# Design review: a nanobody against an Aha1-like domain

The target was an Activator of Hsp90 ATPase homologue 1/2-like C-terminal domain-containing protein, and the binder was a 118-residue nanobody (VHH). All structures and outcomes here were predicted rather than measured, and real binding may differ.

Target sequence: MTNTLNKSIYLKASKADVWAFLTDPDKLAMWFHKPKTALAQGDAYAMYGTTSGDKLMWGDIITATPHSYLEYTFTIAPMGDATSTVKWTLEDVAGGTRLSLVHEGLPAGEDAFVLTLALDKGWDGHFAQLRDALHGAD

Starting design: QVQLVESGGGLVQPGGSLRLSCAASGFPVRQSLMIWVRQAPGKGPEWIAYILGDVHDFRDDSTKGRFTISRDNAKNTLYLQMTSLKPEDTALYYCARPNISRGSIRYRGPGTQVTVSS

Predicted starting complex, target first:
């Protein structure tokens, strides 16, 4: 049994700009964590804390369809050997882009629920920073 | 090297309060899933409270209403504030870093004894 997080936000930016913020190390570092190289299909990846330099998350890039869809596996230290899947979908809307997150395969059960709570809250914080980076600090 | 050292236990009357501390070294508690575990005589270990990032949770509603888990990142220290203590809370309490997917303890401290008795 696993948990799934579903979230969407609207961004005043083109799909190309949003894609760059999902894949380019310098742009990812503005709102999330920093990988060593741009995220590319078929690669293993790791992302590091922008202040600490610690390895925070890692996995494999399963699908990277530019400006449209990004899927990668997702592991952080509290998950041990378990892994989850992050799926990003970008859709044109009038005025910008709708960015959707599906984070599935999270460990479930009473002892694991704090992980779901932490990731749920953490994605909200990252989305706020992504909005600020693309819109300016409003 | 990872080290966890608990303190703050002792003998307390029913209805009393205690604050347990878990001083950590060798890793930052702010980035770690941390738990409090208790083990009463003749019983298996019971995971009672969890903290990760800015969120926390409790295994059981009875401890949730009486216990508070918190963290001081500057001191790299985890706390368990216990109130309205009952004889059933008598146990060795320790903090730990678990492996959630295996349901096991990766690192733990030696623990601090809490005894609730008249």
């Amino acid at each position: 049994m696993t948990n799934t997080l579903n979230k969407s936000i609207y961004l005043k930016a083109s799909k190309a700009d949003v894609w760059a913020f999902l894949t380019d190390p310098d742009k990812l570092a503005m709102w999330f964590h920093k990988p060593k190289t741009a995220l590319a299909q078929g690669d293993a990846y790791a992302m590091y804390g922008t202040t600490s330099g610690d390895k925070l998350m890692w996995g494999d890039i399963i699908t990277a369809t530019p400006h449209s869809y990004l899927e990668y596996t997702f592991t952080i230290a509290p998950m041990g050997d378990a892994t989850s899947t992050v799926k990003w979908t970008l859709e044109d809307v009038a005025g910008g882009t709708r960015l959707s997150l599906v984070h599935e395969g999270l460990p479930a059960g009473e002892d694991a629920f704090v992980l779901t709570l932490a990731l749920d809250k953490g994605w909200d914080g990252h989305f706020a920073q992504l909005r600020d980076a693309l819109h300016g600090a409003d | 090297q990872v080290q966890l050292v608990e303190s703050g236990g002792g003998l307390v009357q029913p209805g009393g309060s205690l604050r347990l501390s878990c001083a950590a070294s060798g890793f930052p508690v702010r980035q770690s899933l941390m738990i409090w575990v208790r083990q009463a005589p003749g019983k298996g270990p019971e995971w009672i409270a969890y903290i990760l990032g800015d969120v926390h949770d409790f295994r059981d509603d009875s401890t949730k209403g009486r216990f508070t888990i918190s963290r001081d990142n500057a001191k790299n220290t985890l706390y368990l504030q216990m109130t309205s203590l009952k004889p059933e809370d008598t146990a060795l309490y320790y903090c730990a870093r678990p492996n959630i997917s295996r349901g096991s303890i990766r690192y733990r401290g030696p623990g601090t004894q809490v005894t609730v008795s008249s």

Residues are numbered sequentially along each chain, without an antibody numbering scheme. Every substitution was made in the binder and judged against the current lead, the best design up to that round.

## How the starting design sat

The nanobody lay against a helical stretch of the target from Asp111 to Lys121 and a neighbouring segment around Pro78. In CDR2, Tyr50 hydrogen-bonded to target Asp111 and touched target Val114, while Arg59 formed a salt bridge with the same aspartate. Binder Leu52, Asp54, Val55 and Asp57 lined the helix, and framework Trp47 also rested on target Asp111.

In CDR3, Ile100 touched target Ala112, Ser101 hydrogen-bonded to the backbone of target Met79, and Arg102 paired with target Asp81.

## CDR2 along the helix, and position 101

Round 1 put glutamine in place of Asp57, which lay against target Leu117, and glutamate in place of Ser101, the partner of the target's Met79 backbone. Introducing the pair was predicted to lower binding sharply. The variant could not be placed on the target with confidence. Glutamate may have been repelled by nearby target Asp81, but the effects of the two substitutions could not be separated.

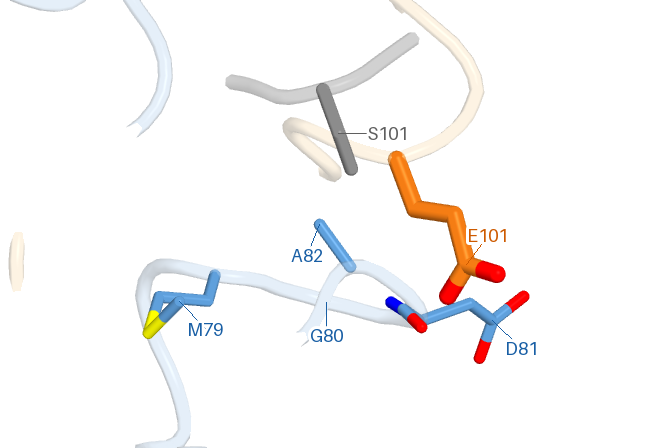
Glutamate (orange) in place of Ser101 (gray), with the variant laid onto the earlier pose and target Met79, Gly80, Asp81 and Ala82 in blue. In every panel, a dashed line is a polar contact in that particular model; the text goes by what most predictions agree on, which may be fewer bonds.

Round 2 tried phenylalanine in place of Leu52 and aspartate in place of Val55. The leucine had touched target Pro78, Leu115 and Ala118, and the valine target Leu117, Ala118 and Lys121. Against the current lead, the computed outcome was negative for binding. The binder shifted, with Phe52 meeting target Ile76 and Pro78, Asp55 forming a salt bridge to target Lys121, and Tyr50 losing target Asp111. The new charge pair probably did not repay the nonpolar contact that these two positions gave up along the helix.

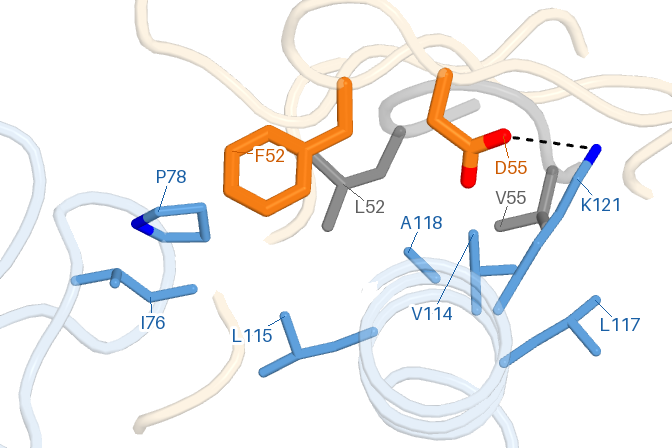
Phenylalanine in place of Leu52 and aspartate in place of Val55, near target Ile76, Pro78, Ala118 and Lys121.

Round 3 placed tryptophan in place of Ser101, removing the hydroxyl from the residue bonded to target Met79. This left the binder's predicted hold far looser than that of the current lead. No reliable pose emerged, so the cause was uncertain, but the large indole may not have fitted so close to the target backbone.

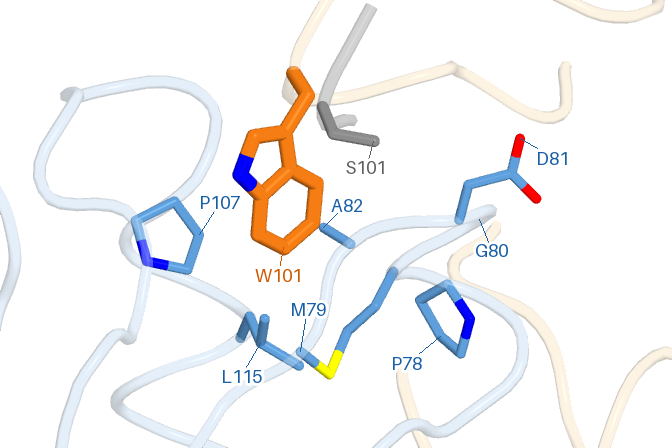
Tryptophan in place of Ser101, with target Pro78 to Ala82, Pro107 and Leu115.

Round 4 combined isoleucine in place of Leu52 with valine in place of the binder's Asp54. The leucine had bridged target Pro78 and the helix, and the aspartate had leaned on target Lys121. Following these substitutions, the nanobody was expected to bind far less tightly. Its placement was too uncertain to yield contacts. Both new side chains branch next to the backbone, which might have disturbed the shape of CDR2.

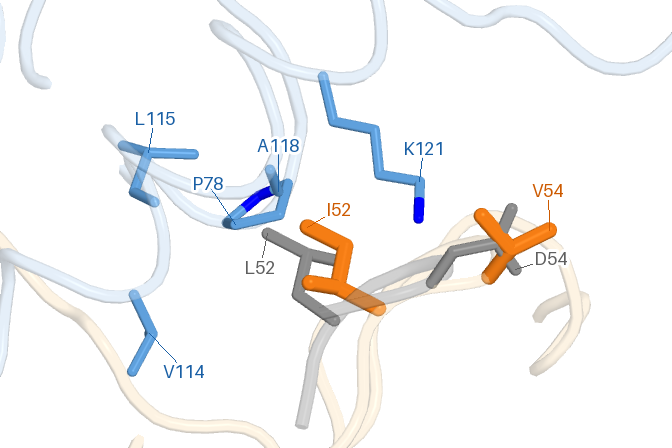
Isoleucine in place of Leu52 and valine in place of binder Asp54, near target Pro78, Leu115, Ala118 and Lys121.

Round 5 brought glycine in place of His56, which only grazed target Val114 and Leu117, and serine in place of Phe58, which had no lasting target contact. Introducing both was predicted to reduce binding greatly. In a shifted pose, the Gly56 backbone hydrogen-bonded to target Lys121, but Tyr50 lost target Asp111 and Leu52 lost target Leu115. The two rings may have supported CDR2 despite contributing little direct contact. The starting design remained the current lead.

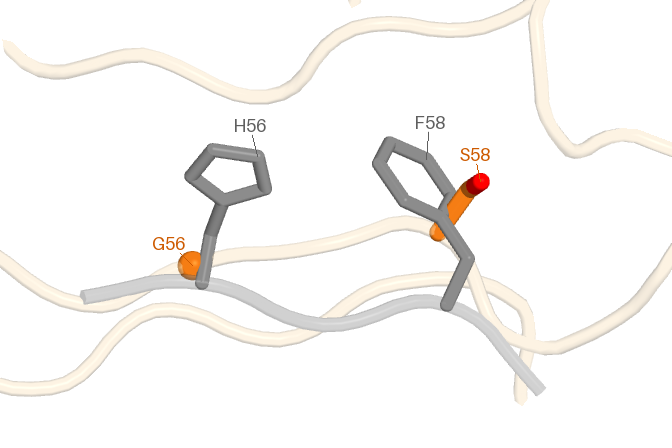
Glycine in place of His56 and serine in place of Phe58, with the old binder laid onto the new pose.

## The loops around target Pro78 and the helix

Round 6 put leucine in place of Asn99, a CDR3 residue with no consistent target contact. The computed outcome was strongly positive for binding, and the variant became the current lead. Leu99 itself only brushed target Ala77 and Pro78, but the whole binder shifted. Its Leu33 reached target Leu115, its Trp47 moved from target Asp111 onto Val114 and Leu117, and its Tyr50 released target Asp111. The benefit probably came from this better match of nonpolar surfaces more than from the leucine's own contacts.

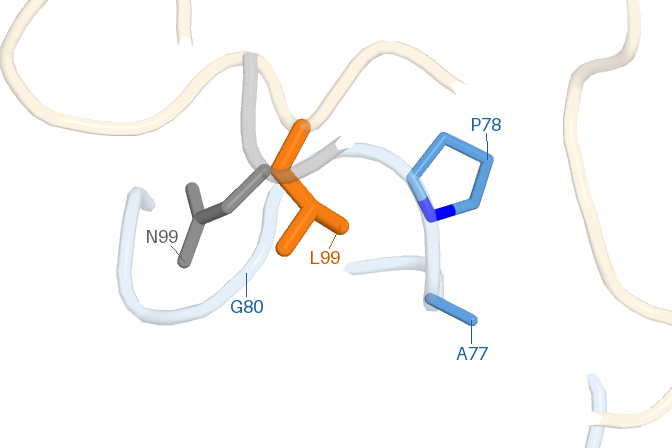
Leucine in place of Asn99, beside target Ala77, Pro78 and Gly80.

Round 7 tested leucine in place of Asp57 and tyrosine in place of Ser101. In the new pose, the aspartate lightly touched target Lys121, and the serine sat against target Gly80 and Ala82. The pair left the modelled hold much looser, and no dependable pose was found. A large aromatic at 101 may again have been hard to accommodate, although losing an acid near the target lysine could also have mattered.

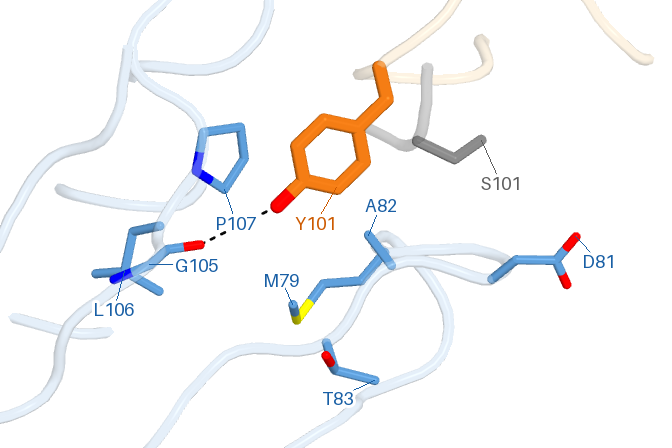
Tyrosine in place of Ser101, with target Met79, Asp81, Ala82 and Pro107 among the surrounding residues.

Round 8 paired leucine in place of Gln31, which touched target Asp54, with phenylalanine in place of Ile100. The isoleucine had contacted target Pro107, Asp111 and Ala112 and shared a backbone hydrogen bond with target Pro78. Following these substitutions, the nanobody was predicted to bind more tightly, and both were carried forward. Phe100 kept those contacts and added target Leu115, Leu99 settled onto target Pro78, and Leu31 stayed against target Asp54. Fuller nonpolar packing was a plausible cause, though neither substitution was tested alone.

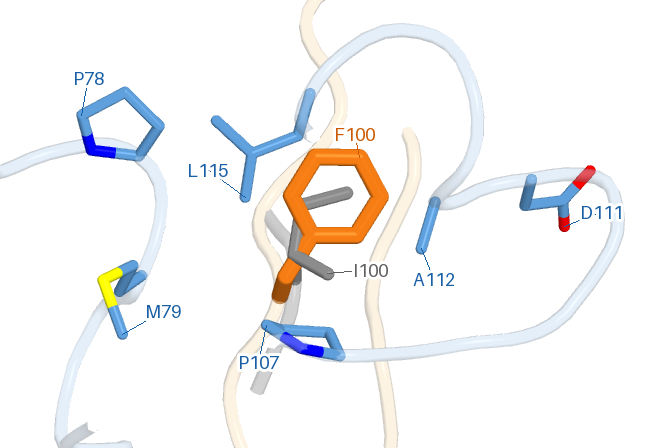
Phenylalanine in place of Ile100, among target Pro78, Pro107, Asp111, Ala112 and Leu115.

Round 9 tried aspartate in place of Val55 by itself, where the valine now rested on target Ala118 and Lys121. Introducing it was predicted to lower binding steeply. Asp55 lay away from the helix, hydrogen-bonding to the backbone of target Thr50, Thr51 and Ser52 and to that serine's side chain. Binder Tyr50 and Phe58 gained contacts, but His56 lost its backbone bond to target Lys121. The new polar bonds probably could not offset the lost valine packing and the cost of stripping water from a carboxylate.

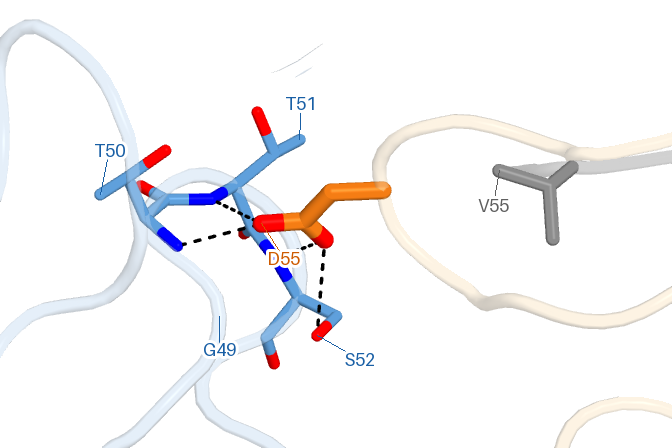
Aspartate in place of Val55 beside target Gly49 to Ser52, with the old binder laid onto the new pose.

Round 10 put leucine in place of Pro98, which just reached target Pro78, and valine in place of Ile105, which made no stable target contact. The computed result was positive for binding, making this the current lead. Leu98 lay against target Asp111 and Val114, while binder Ile35 lost contact with that valine and Val105 stayed off the interface. The contacts suggested a role for Leu98, but an indirect effect of Val105 could not be excluded.

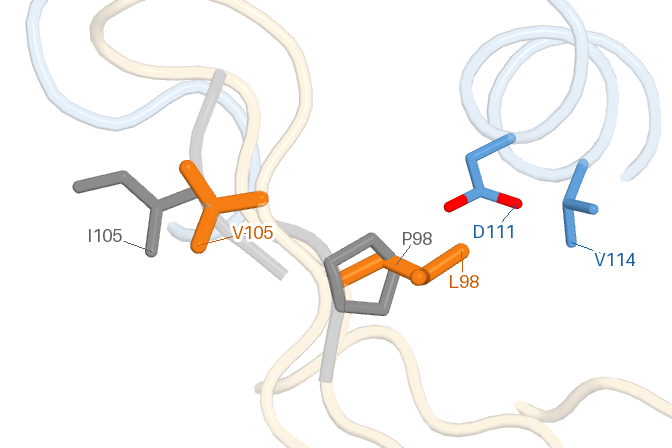
Leucine in place of Pro98 and valine in place of Ile105, with target Asp111 and Val114.

## The polar rim and the aromatic contacts

Round 11 introduced tyrosine in place of Leu31, which touched target Asp54, and tyrosine in place of Leu52, which touched target Pro78 and Ala118. Together they left the predicted hold looser than that of the current lead. Both kept the old contacts, while Tyr31 added a hydrogen bond to target Asp54 and contact with target Leu56, and Tyr52 added target Ile76. These contacts did not explain the loss, although round 2 had also fared worse with an aromatic at 52.

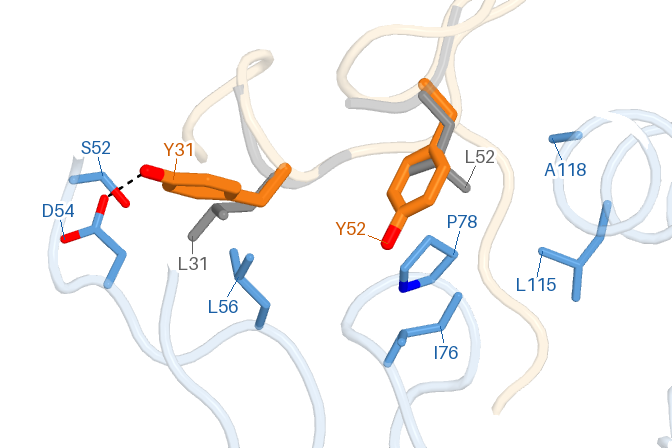
Tyrosines in place of Leu31 and Leu52, near target Asp54, Leu56, Ile76, Pro78 and Ala118.

Round 12 tested threonine in place of Arg106, which formed a salt bridge with target Asp111. Following this substitution, the nanobody was expected to bind about as tightly as the current lead, which was retained. Thr106 made no lasting contact, and binder Ser104 moved against target Asp111 as Leu98 left it. The salt bridge apparently contributed little net benefit, as is common for charge pairs exposed to water.

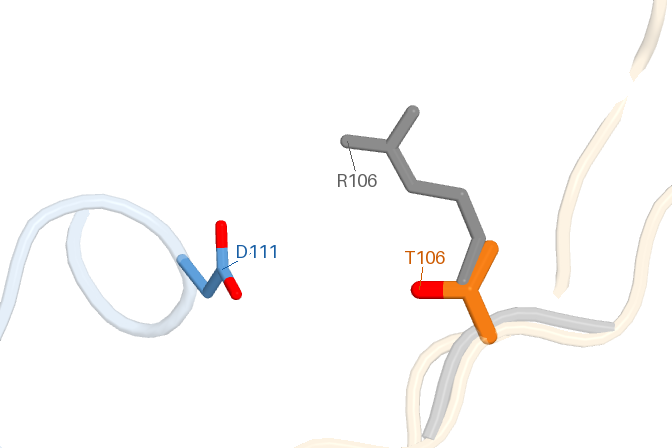
Threonine in place of Arg106, with target Asp111.

Round 13 tried threonine in place of Ser101, which by then rested on target Gly80. Introducing it was predicted to leave binding essentially intact, and serine was kept. Thr101 hydrogen-bonded to both the backbone and side chain of target Asp81. Those bonds may simply have replaced equivalent ones to water.

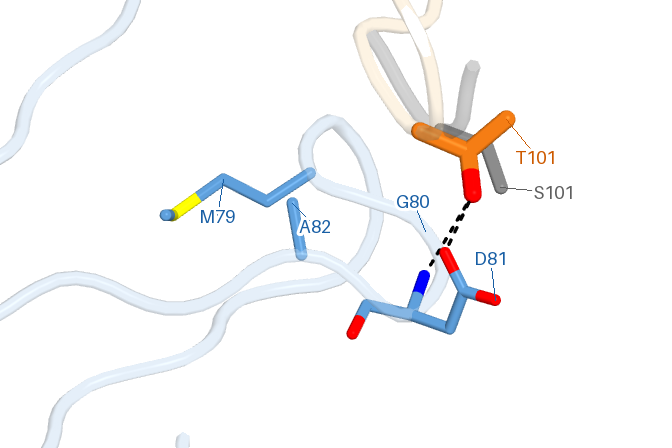
Threonine in place of Ser101, beside target Met79, Gly80, Asp81 and Ala82.

Round 14 combined leucine in place of Tyr50 with isoleucine in place of Phe100. The tyrosine had covered target Val114, Leu117 and Ala118, and the phenylalanine target Pro107, Asp111, Ala112 and Leu115. The computed outcome was about flat for binding, so the current lead stood. Both smaller residues preserved those contacts, and the backbone bond to target Pro78 survived, although binder Asp57 lost a salt bridge to target Lys121. Nonpolar coverage seemed to matter more here than aromatic rings.

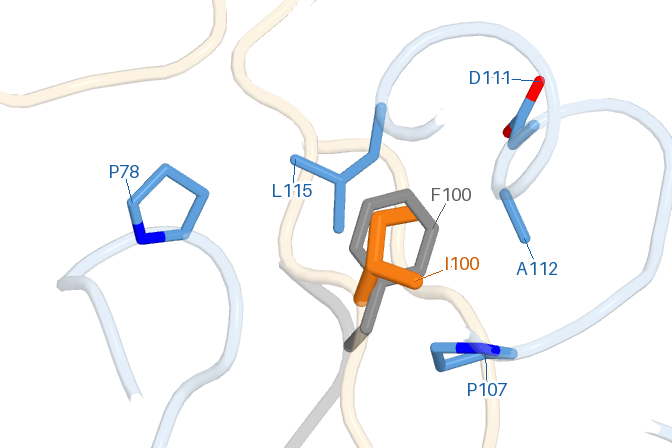
Isoleucine in place of Phe100, among target Pro78, Pro107, Asp111, Ala112 and Leu115.

Round 15 put histidine in place of Ser101, the neighbour of target Gly80. This left the predicted hold much as it was, and the substitution was not adopted. His101 lay against target Asp81 and hydrogen-bonded to its backbone. At least in this lead, the site appeared to have room for a modest polar ring.

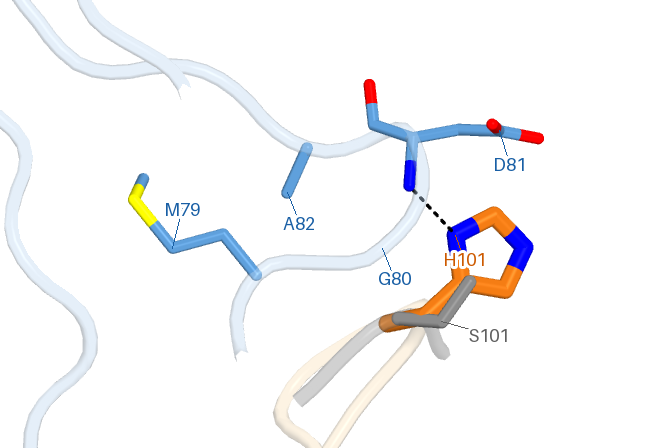
Histidine in place of Ser101, beside target Met79, Gly80, Asp81 and Ala82.

## The whole interface

The best design overall was the lead from round 10. It carried leucines in place of Gln31, Pro98 and Asn99, phenylalanine in place of Ile100, and valine in place of Ile105. It was predicted to bind far better than the starting design, and its interface was modelled with confidence.

Final design: QVQLVESGGGLVQPGGSLRLSCAASGFPVRLSLMIWVRQAPGKGPEWIAYILGDVHDFRDDSTKGRFTISRDNAKNTLYLQMTSLKPEDTALYYCARLLFSRGSVRYRGPGTQVTVSS

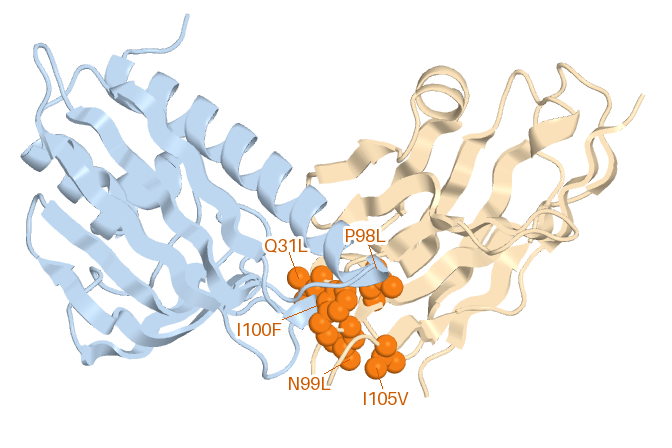
The final complex, with the target pale blue, the binder pale orange and the side chains that differ from the start as orange spheres.

The predictions favored nonpolar coverage of target Pro78 and the helix face formed by Val114, Leu115, Leu117 and Ala118. Binder Leu33, Trp47, Tyr50, Leu52 and Val55 supplied it, together with a hydrophobic CDR3 run from 98 to 100 and its backbone bond to target Pro78. Leucine at 99 was the only gain traced to a single substitution, while positions 50 and 100 did about equally well as an aromatic or an aliphatic pair.

Around that core, binder Arg30, Asp57 and Arg106 paired with target Asp54, Lys121 and Asp111 respectively, though Arg106 was dispensable. Position 101 accepted serine, threonine or histidine, with no reward for extra hydrogen bonds.

The predictions argued most directly against aspartate at binder position 55 and tryptophan at 101. Paired substitutions also gave reason for caution over glutamate or tyrosine at 101, tyrosine at 31, and replacing the binder's Leu52, Asp54, His56, Asp57 or Phe58.